Shaping a nanobody against a bacterial DNA primase

The starting design is a 112-residue nanobody that rests against a patch of strands and loops on DNA primase from Gammaproteobacteria. Structures and outcomes here are all computed from a model of the interface, and none is measured.

Target: MAGRIPRTFIDDLITRVDIVDLIDNYVSLRKSGRNYTALCPFHNEKTPSFTVSSDKQFYYCFGCGAHGTAITFLMNYAHLNFPSHQNPHIRCQRQT

Starting design: EVQLVESGGGLVQAGGSLRLSCVASGISVEDDLLAWYRQPPGNERDWVATIWEDKIGYADSVKGRFTVSRDNAKNTLYLQMNSLEPEDTATYYCWDFENNIWGQGTLVTVSS

Predicted starting complex, target first:
């Protein structure tokens, strides 16, 4: 089956990817103290509440509760642009 | 072993107040990203509030009414809930993001 990627390869890639470098390809991160911030791609806001920790390698949105690791970000971001994908892992929990 | 134990839930009339506690062991409430979630009867868990380092975030439905705080000496996370409404009725959970550990929950019932 051409195009299928083994799970062990995905796991190895995740351990080598810096979450800040990855996310910066999709949203405009700005350094804020020890962390990075941006407008959240998963909900509408005018004040940046999307936070990325370089030290701990996770993201968390303090405006909607969206969170995850590097691979979780890619899966959730792909869902926004290609809604036919199903992402059962982590979702933004907005109260608007 | 990481454990979170919520308490302080109960029956309260609309307009009333409650303070929930989440006593942590195996982690430091000063260091970990901690959150409050709630599960209304028959519904999914909804995000309420999060605290990490010097950052605090609230869901829109609770802003101005709920306040998160912590007491590092007691290793306890608090949720002060004011101006309670019947829609706030839920089981409230404390969550440690980094360890993915949930407490048992504490039931809050707000009557009209």
């Amino acid at each position: 089956m051409a195009g299928r990627i083994p799970r062990t390869f995905i796991d190895d890639l995740i351990t080598r990817v810096d979450i800040v470098d990855l996310i910066d390809n999709y949203v405009s991160l700005r350094k804020s103290g020890r962390n990075y911030t941006a407008l959240c791609p998963f909900h509408n806001e005018k004040t940046p509440s999307f936070t990325v920790s370089s030290d701990k390698q996770f993201y968390y949105c303090f405006g909607c509760g969206a969170h995850g690791t590097a691979i979780t970000f890619l899966m959730n971001y792909a869902h926004l642009n290609f809604p036919s994908h199903q992402n059962p892992h982590i979702r933004c929990q907005r109260q608007t | 072993e990481v454990q979170l134990v919520e308490s302080g839930g109960g029956l309260v009339q609309a307009g009333g107040s409650l303070r929930l506690s989440c006593v942590a062991s195996g982690i430091s409430v000063e260091d970990d990203l901690l959150a409050w979630y709630r599960q209304p009867p028959g519904n999914e868990r909804d995000w309420v509030a999060t605290i990490w380092e010097d950052k605090i975030g609230y869901a829109d439905s609770v802003k101005g009414r709920f306040t998160v705080s912590r007491d590092n000496a007691k290793n306890t996370l608090y949720l002060q809930m004011n101006s309670l409404e019947p829609e706030d009725t839920a089981t409230y959970y404390c969550w440690d993001f980094e360890n993915n550990i949930w407490g048992q929950g504490t039931l809050v019932t707000v009557s009209s």

Numbering runs sequentially along each chain, with no antibody scheme. The binder's L33 in CDR1 lies on target strand residues F58 and Y60, while framework W47 covers the target loop from F62 to G65. CDR2 gathers around target F62, and CDR3 meets target K56, F58 and H67. All mutations are in the binder.

We begin with A35S, F97Y and E98F. A35 grazes target Y60, F97 rests on target F58 and H67, and E98 forms a salt bridge with target K56. Binding is expected to increase relative to the starting design. S35 hydrogen-bonds to Y60, Y97 keeps the old contacts, and F98 lies against K56 and F58, although binder D31 loses its backbone hydrogen bond to K56. The new hydrogen bond or the added aromatic packing could be responsible. All three mutations carry forward.

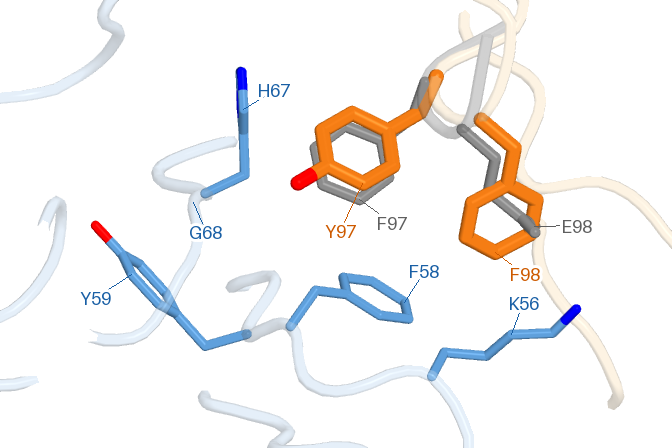
F97Y and E98F near target K56, F58 and H67, with old side chains gray, new ones orange and target residues blue. These views use one predicted model apiece and draw its polar contacts as dashes; the text counts only contacts that most of the models share.

Next come L33F, at the leucine on target F58 and Y60, and G57A, at a CDR2 glycine that brushes target F62. Predicted affinity falls sharply against the best design so far. The model finds no reliable placement for this mutant. Both mutations add bulk, so crowding is possible, but we cannot assign it to either.

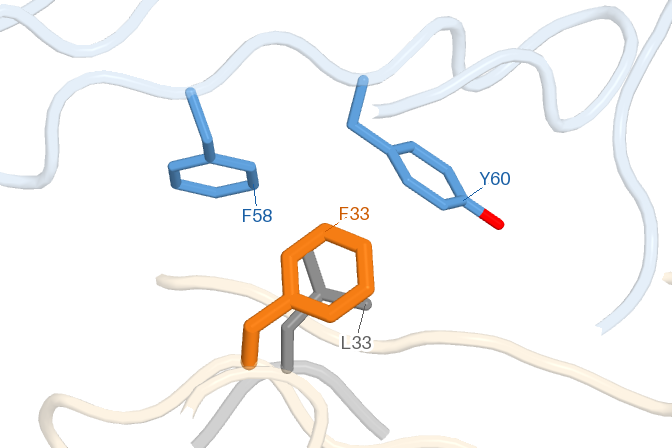
L33F beside target F58 and Y60.

S35I replaces the serine bonded to target Y60, and F98Y adds a hydroxyl to the ring on target K56 and F58. The mutant is predicted to bind much worse, and its position is again uncertain. A branched isoleucine may fit poorly where serine sat, though the tyrosine could also be at fault.

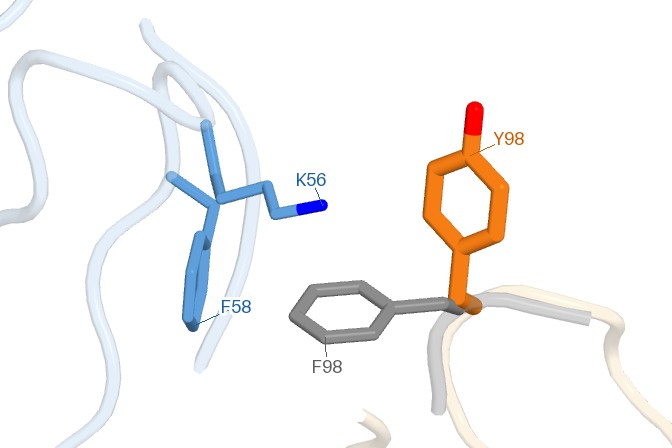
F98Y near target K56 and F58, with the mutant laid onto the earlier design's pose.

W52G and Y97G remove two large rings. W52 touches target N35, S53, F58 and F62, and Y97 touches target F58 and H67. Together they give an improved predicted affinity. The glycines only skim F62 and F58, and the binder shifts: F98 gains target Y60, while binder S35 and T50 lose their hold on it. Removing bulk may allow a better seating, even at the cost of contacts. Both glycines join the best design so far.

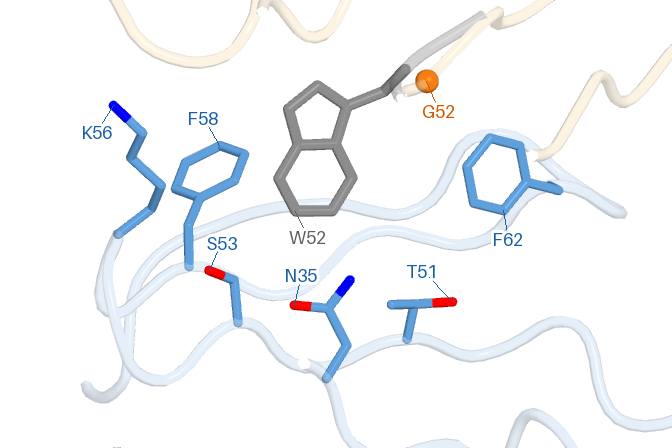
W52G near target N35, S53, F58 and F62.

Now take S35A, G97F and F98E. S35 has no steady partner, G97 grazes target F58, and F98 spans target K56, F58 and Y60. Modelled binding comes out weaker. A35 makes no lasting contact, F97 reaches target F58, H67 and G68, and E98 touches F58 and forms a salt bridge with K56 but misses Y60. These gains may not make up for the ring lost at 98.

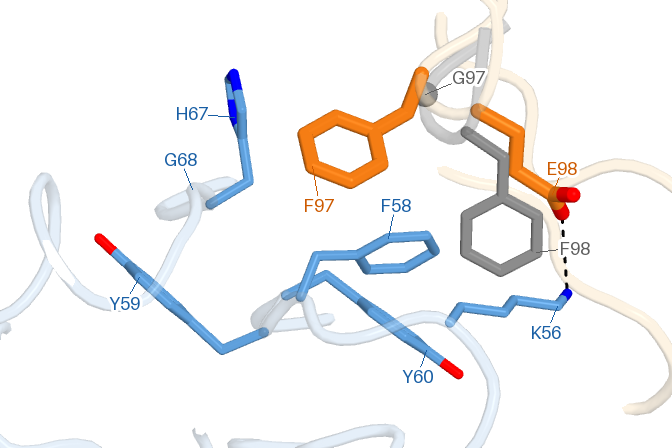
F98E and G97F near target K56, F58, Y60, H67 and G68.

F98E alone replaces that same ring on target K56, F58 and Y60. Binding is expected to decrease greatly. E98 pairs with K56, and binder D31 regains its backbone hydrogen bond there, but position 98 loses both aromatic partners. Covering those rings appears to matter more than pairing charges. The previous mutant suffers less, so its other mutations may partly compensate.

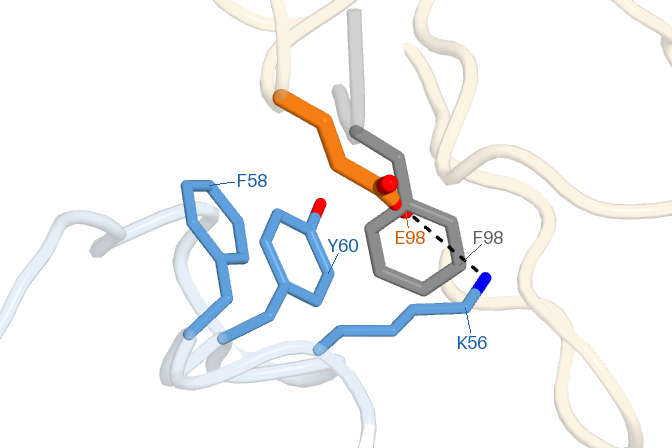
F98E beside target K56, F58 and Y60.

F98L puts an aliphatic side chain in place of the ring across target K56, F58 and Y60. Predicted affinity drops steeply. Leucine keeps K56 and F58 but does not reach Y60. Hydrophobicity alone seems insufficient, and the broad, flat face of phenylalanine probably fits better.

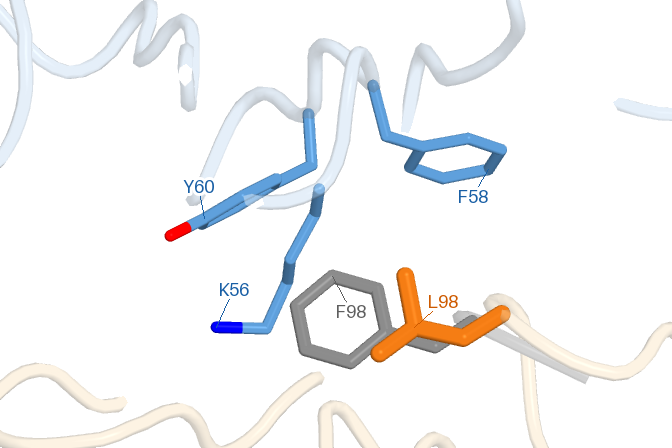
F98L beside target K56, F58 and Y60.

L33Y enlarges the leucine on target F58 and Y60, while N100R replaces a CDR3 asparagine resting on target Q95. The model suggests much poorer binding. The binder moves, Y33 meets target K56, Y60 and F62 but leaves F58, and R100 just brushes target T69. Binder D31 and T50 regain contacts with K56 and Y60. The larger residues may force a less favorable seating.

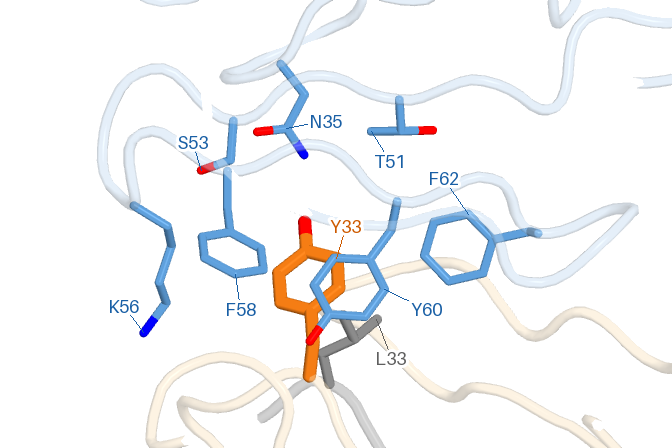
L33Y among target K56, F58, Y60 and F62.

Consider S35A, G97F and N100D. S35 lacks a steady contact, G97 skims target F58, and N100 touches target Q95. The computed affinity is compromised. F97 lies on target F58, Y60 and H67, and binder L33 gains target F62, while A35 and D100 have no stable partner. Losing Q95 may contribute, but the contacts do not clearly explain the decline.

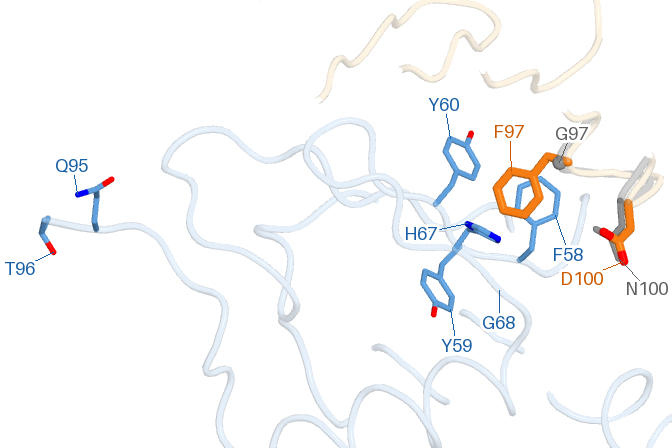
G97F and N100D near target F58, Y60, H67 and Q95.

L33Y, F98T and N100D alter the leucine on target F58 and Y60, the ring on target K56, F58 and Y60, and the asparagine on target Q95. Predicted binding comes out far weaker. Y33 hydrogen-bonds to target N35 and touches K56, Y60 and F62, T98 only grazes K56, and D100 loses contact. Binder D31 and D32 gain polar links to K56, as does S35 to Y60. Neither 33 nor 98 now covers F58, which these polar gains probably cannot offset.

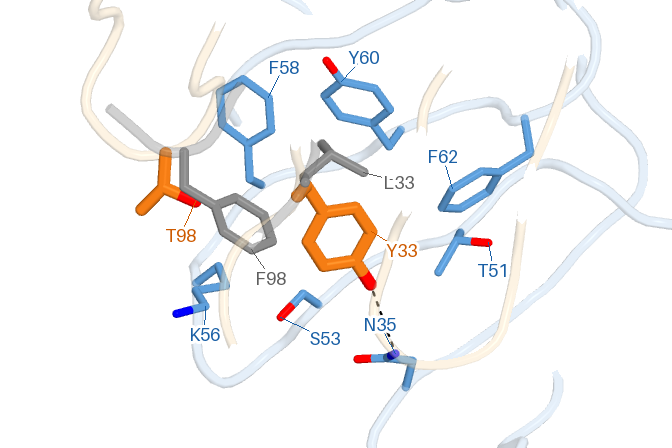
L33Y and F98T near target N35, K56, F58, Y60 and F62.

F98I and N100H change the ring spanning target K56, F58 and Y60 and the asparagine against target Q95. Binding is expected to decrease substantially. I98 retains only K56, and H100 moves onto F58. The histidine does not appear to stand in for the missing phenylalanine.

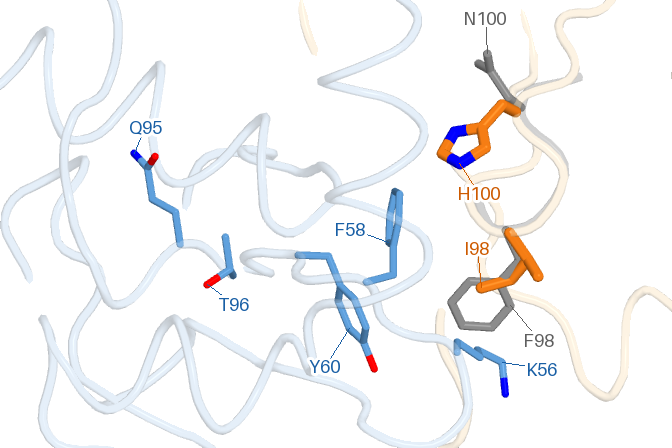
F98I and N100H near target K56, F58, Y60 and Q95.

I51K replaces a CDR2 isoleucine at the edge of target F62, and F98L again replaces the ring on target K56, F58 and Y60. Modelled affinity decreases markedly. The binder shifts, K51 finds no steady partner, and L98 holds only K56 and F58. F98L is costly by itself, so this says little about I51K.

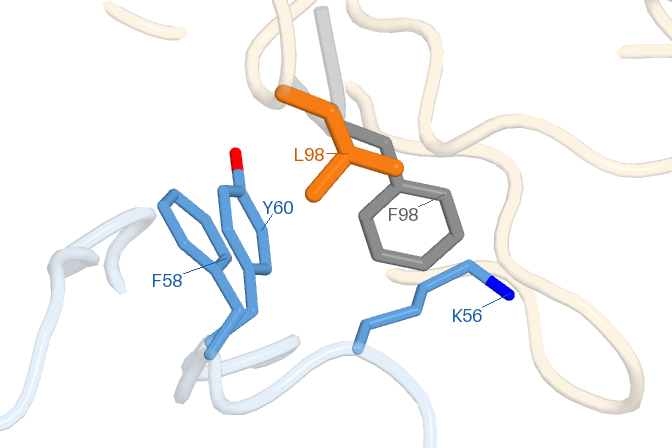
F98L near target K56, F58 and Y60.

K55Q, F98P and N100E act on a CDR2 lysine against target F62, the ring on target K56, F58 and Y60, and the asparagine on target Q95. This mutant is predicted to bind worse. In an altered pose, Q55 keeps F62, P98 keeps K56 and F58, E100 loses contact, and binder D31's backbone bonds to K56. Losing phenylalanine likely hurts, though the contacts do not show why the penalty is milder than with leucine.

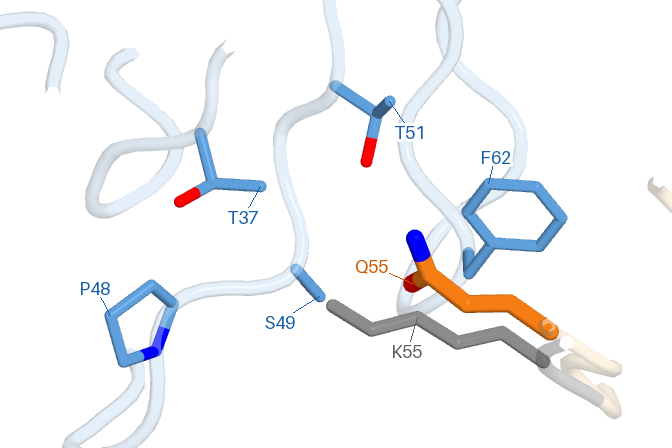
K55Q near target T37, T51 and F62.

G57I places a branched side chain at the glycine that skims target F62. Its predicted affinity is severely compromised, and no dependable pose emerges. The position may lack room for a side chain or need a backbone shape that glycine allows. Either would also fit the earlier mutant containing G57A.

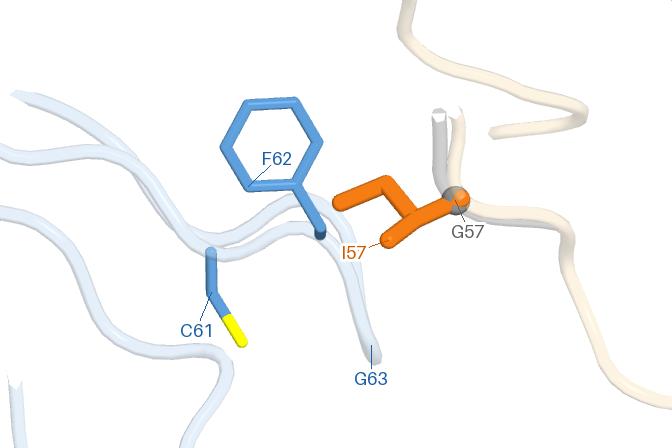
G57I near target C61, F62 and G63, with the mutant laid onto the earlier design's pose.

W95K exchanges the CDR3 tryptophan on target H67 for lysine. Predicted binding comes out about equal to the best design so far. K95 lies against H67 and hydrogen-bonds to it, binder L33 also gains H67, and F98 loses target Y60. The gains and losses may cancel. The design keeps W95.

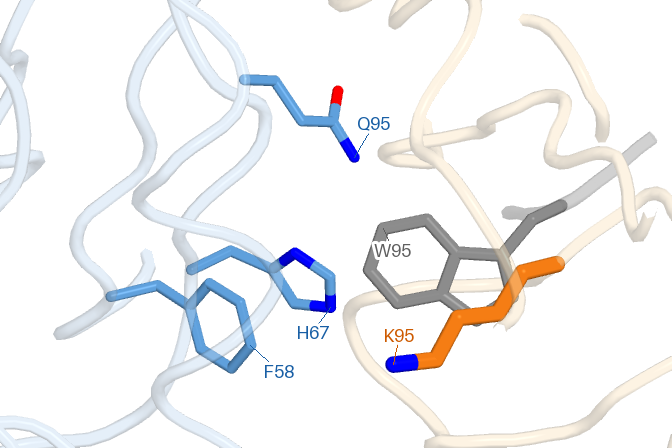
W95K near target F58, H67 and Q95.

G52E adds a side chain where glycine only brushes target F62. Binding is expected to increase. E52 hydrogen-bonds to target Y60 and lies against both Y60 and F62. Glutamate plausibly suits the spot because its slender stem fits beside the rings and its carboxylate can accept a bond from the tyrosine hydroxyl, without tryptophan's bulk. E52 carries forward.

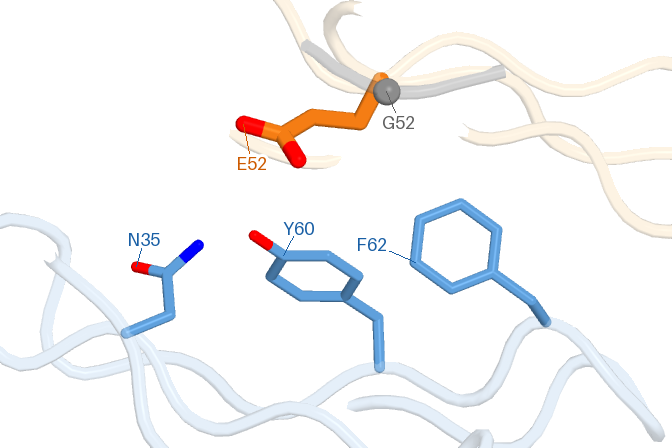
G52E near target N35, Y60 and F62.

L33M changes the leucine on target F58 and Y60, and G97K changes the glycine just touching F58. Computed affinity decreases sharply, and the model cannot place the binder with confidence. A long, charged side chain may sit badly beside F58, but the methionine could share the blame.

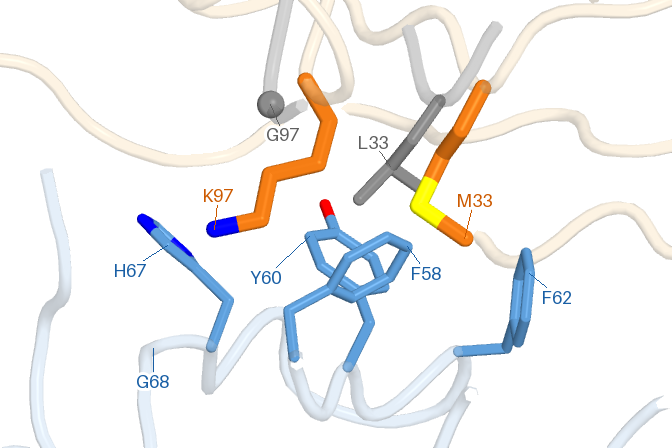
L33M and G97K near target F58, Y60 and H67.

L33M now comes with Y58I. L33 rests on target F58 and Y60, while the binder's Y58 in CDR2 skims target F62 and G63. The prediction is for much worse binding. M33 keeps both partners and I58 still grazes F62, so the contacts explain little. Methionine's flexibility or lost support for CDR2 might be involved.

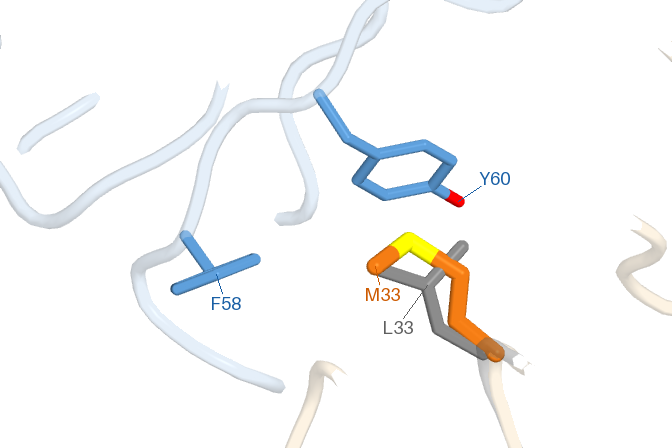
L33M beside target F58 and Y60, with the old binder laid onto the new pose.

The best design overall is the one completed by G52E. It differs from the start by A35S, W52E, F97G and E98F and is predicted to bind far better, with moderate confidence in the modelled interface.

Final design: EVQLVESGGGLVQAGGSLRLSCVASGISVEDDLLSWYRQPPGNERDWVATIEEDKIGYADSVKGRFTVSRDNAKNTLYLQMNSLEPEDTATYYCWDGFNNIWGQGTLVTVSS

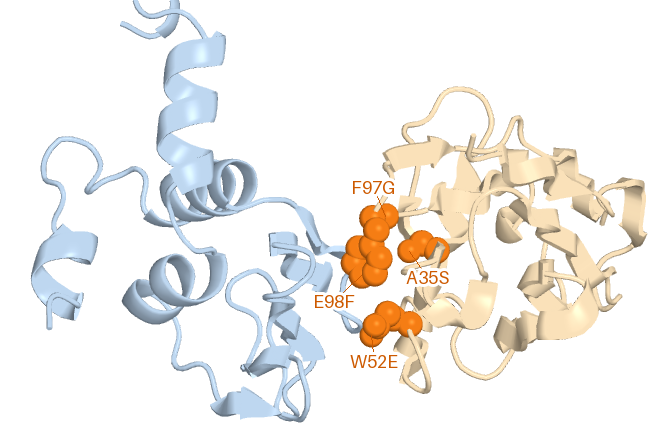
The final complex, with the target pale blue, the binder pale orange and side chains that differ from the start as orange spheres.

For this target, the predictions favor covering its aromatic residues F58, Y60 and F62. The best-supported choices are phenylalanine at binder position 98, across target K56, F58 and Y60, and glutamate at 52, bonding to Y60 and lying against F62. Binder W47 covers the target loop from F62 to G65, with T50 and K55 also on F62, though W47 and T50 are never varied. Position 95 accepts tryptophan or lysine against target H67. Leucine at 33 and glycine at 97 are the preferred choices, with the caution that their replacements always come with other mutations. The predictions argue against bulk at 57, against an aliphatic residue at 98, and against trading that ring for a salt bridge to target K56.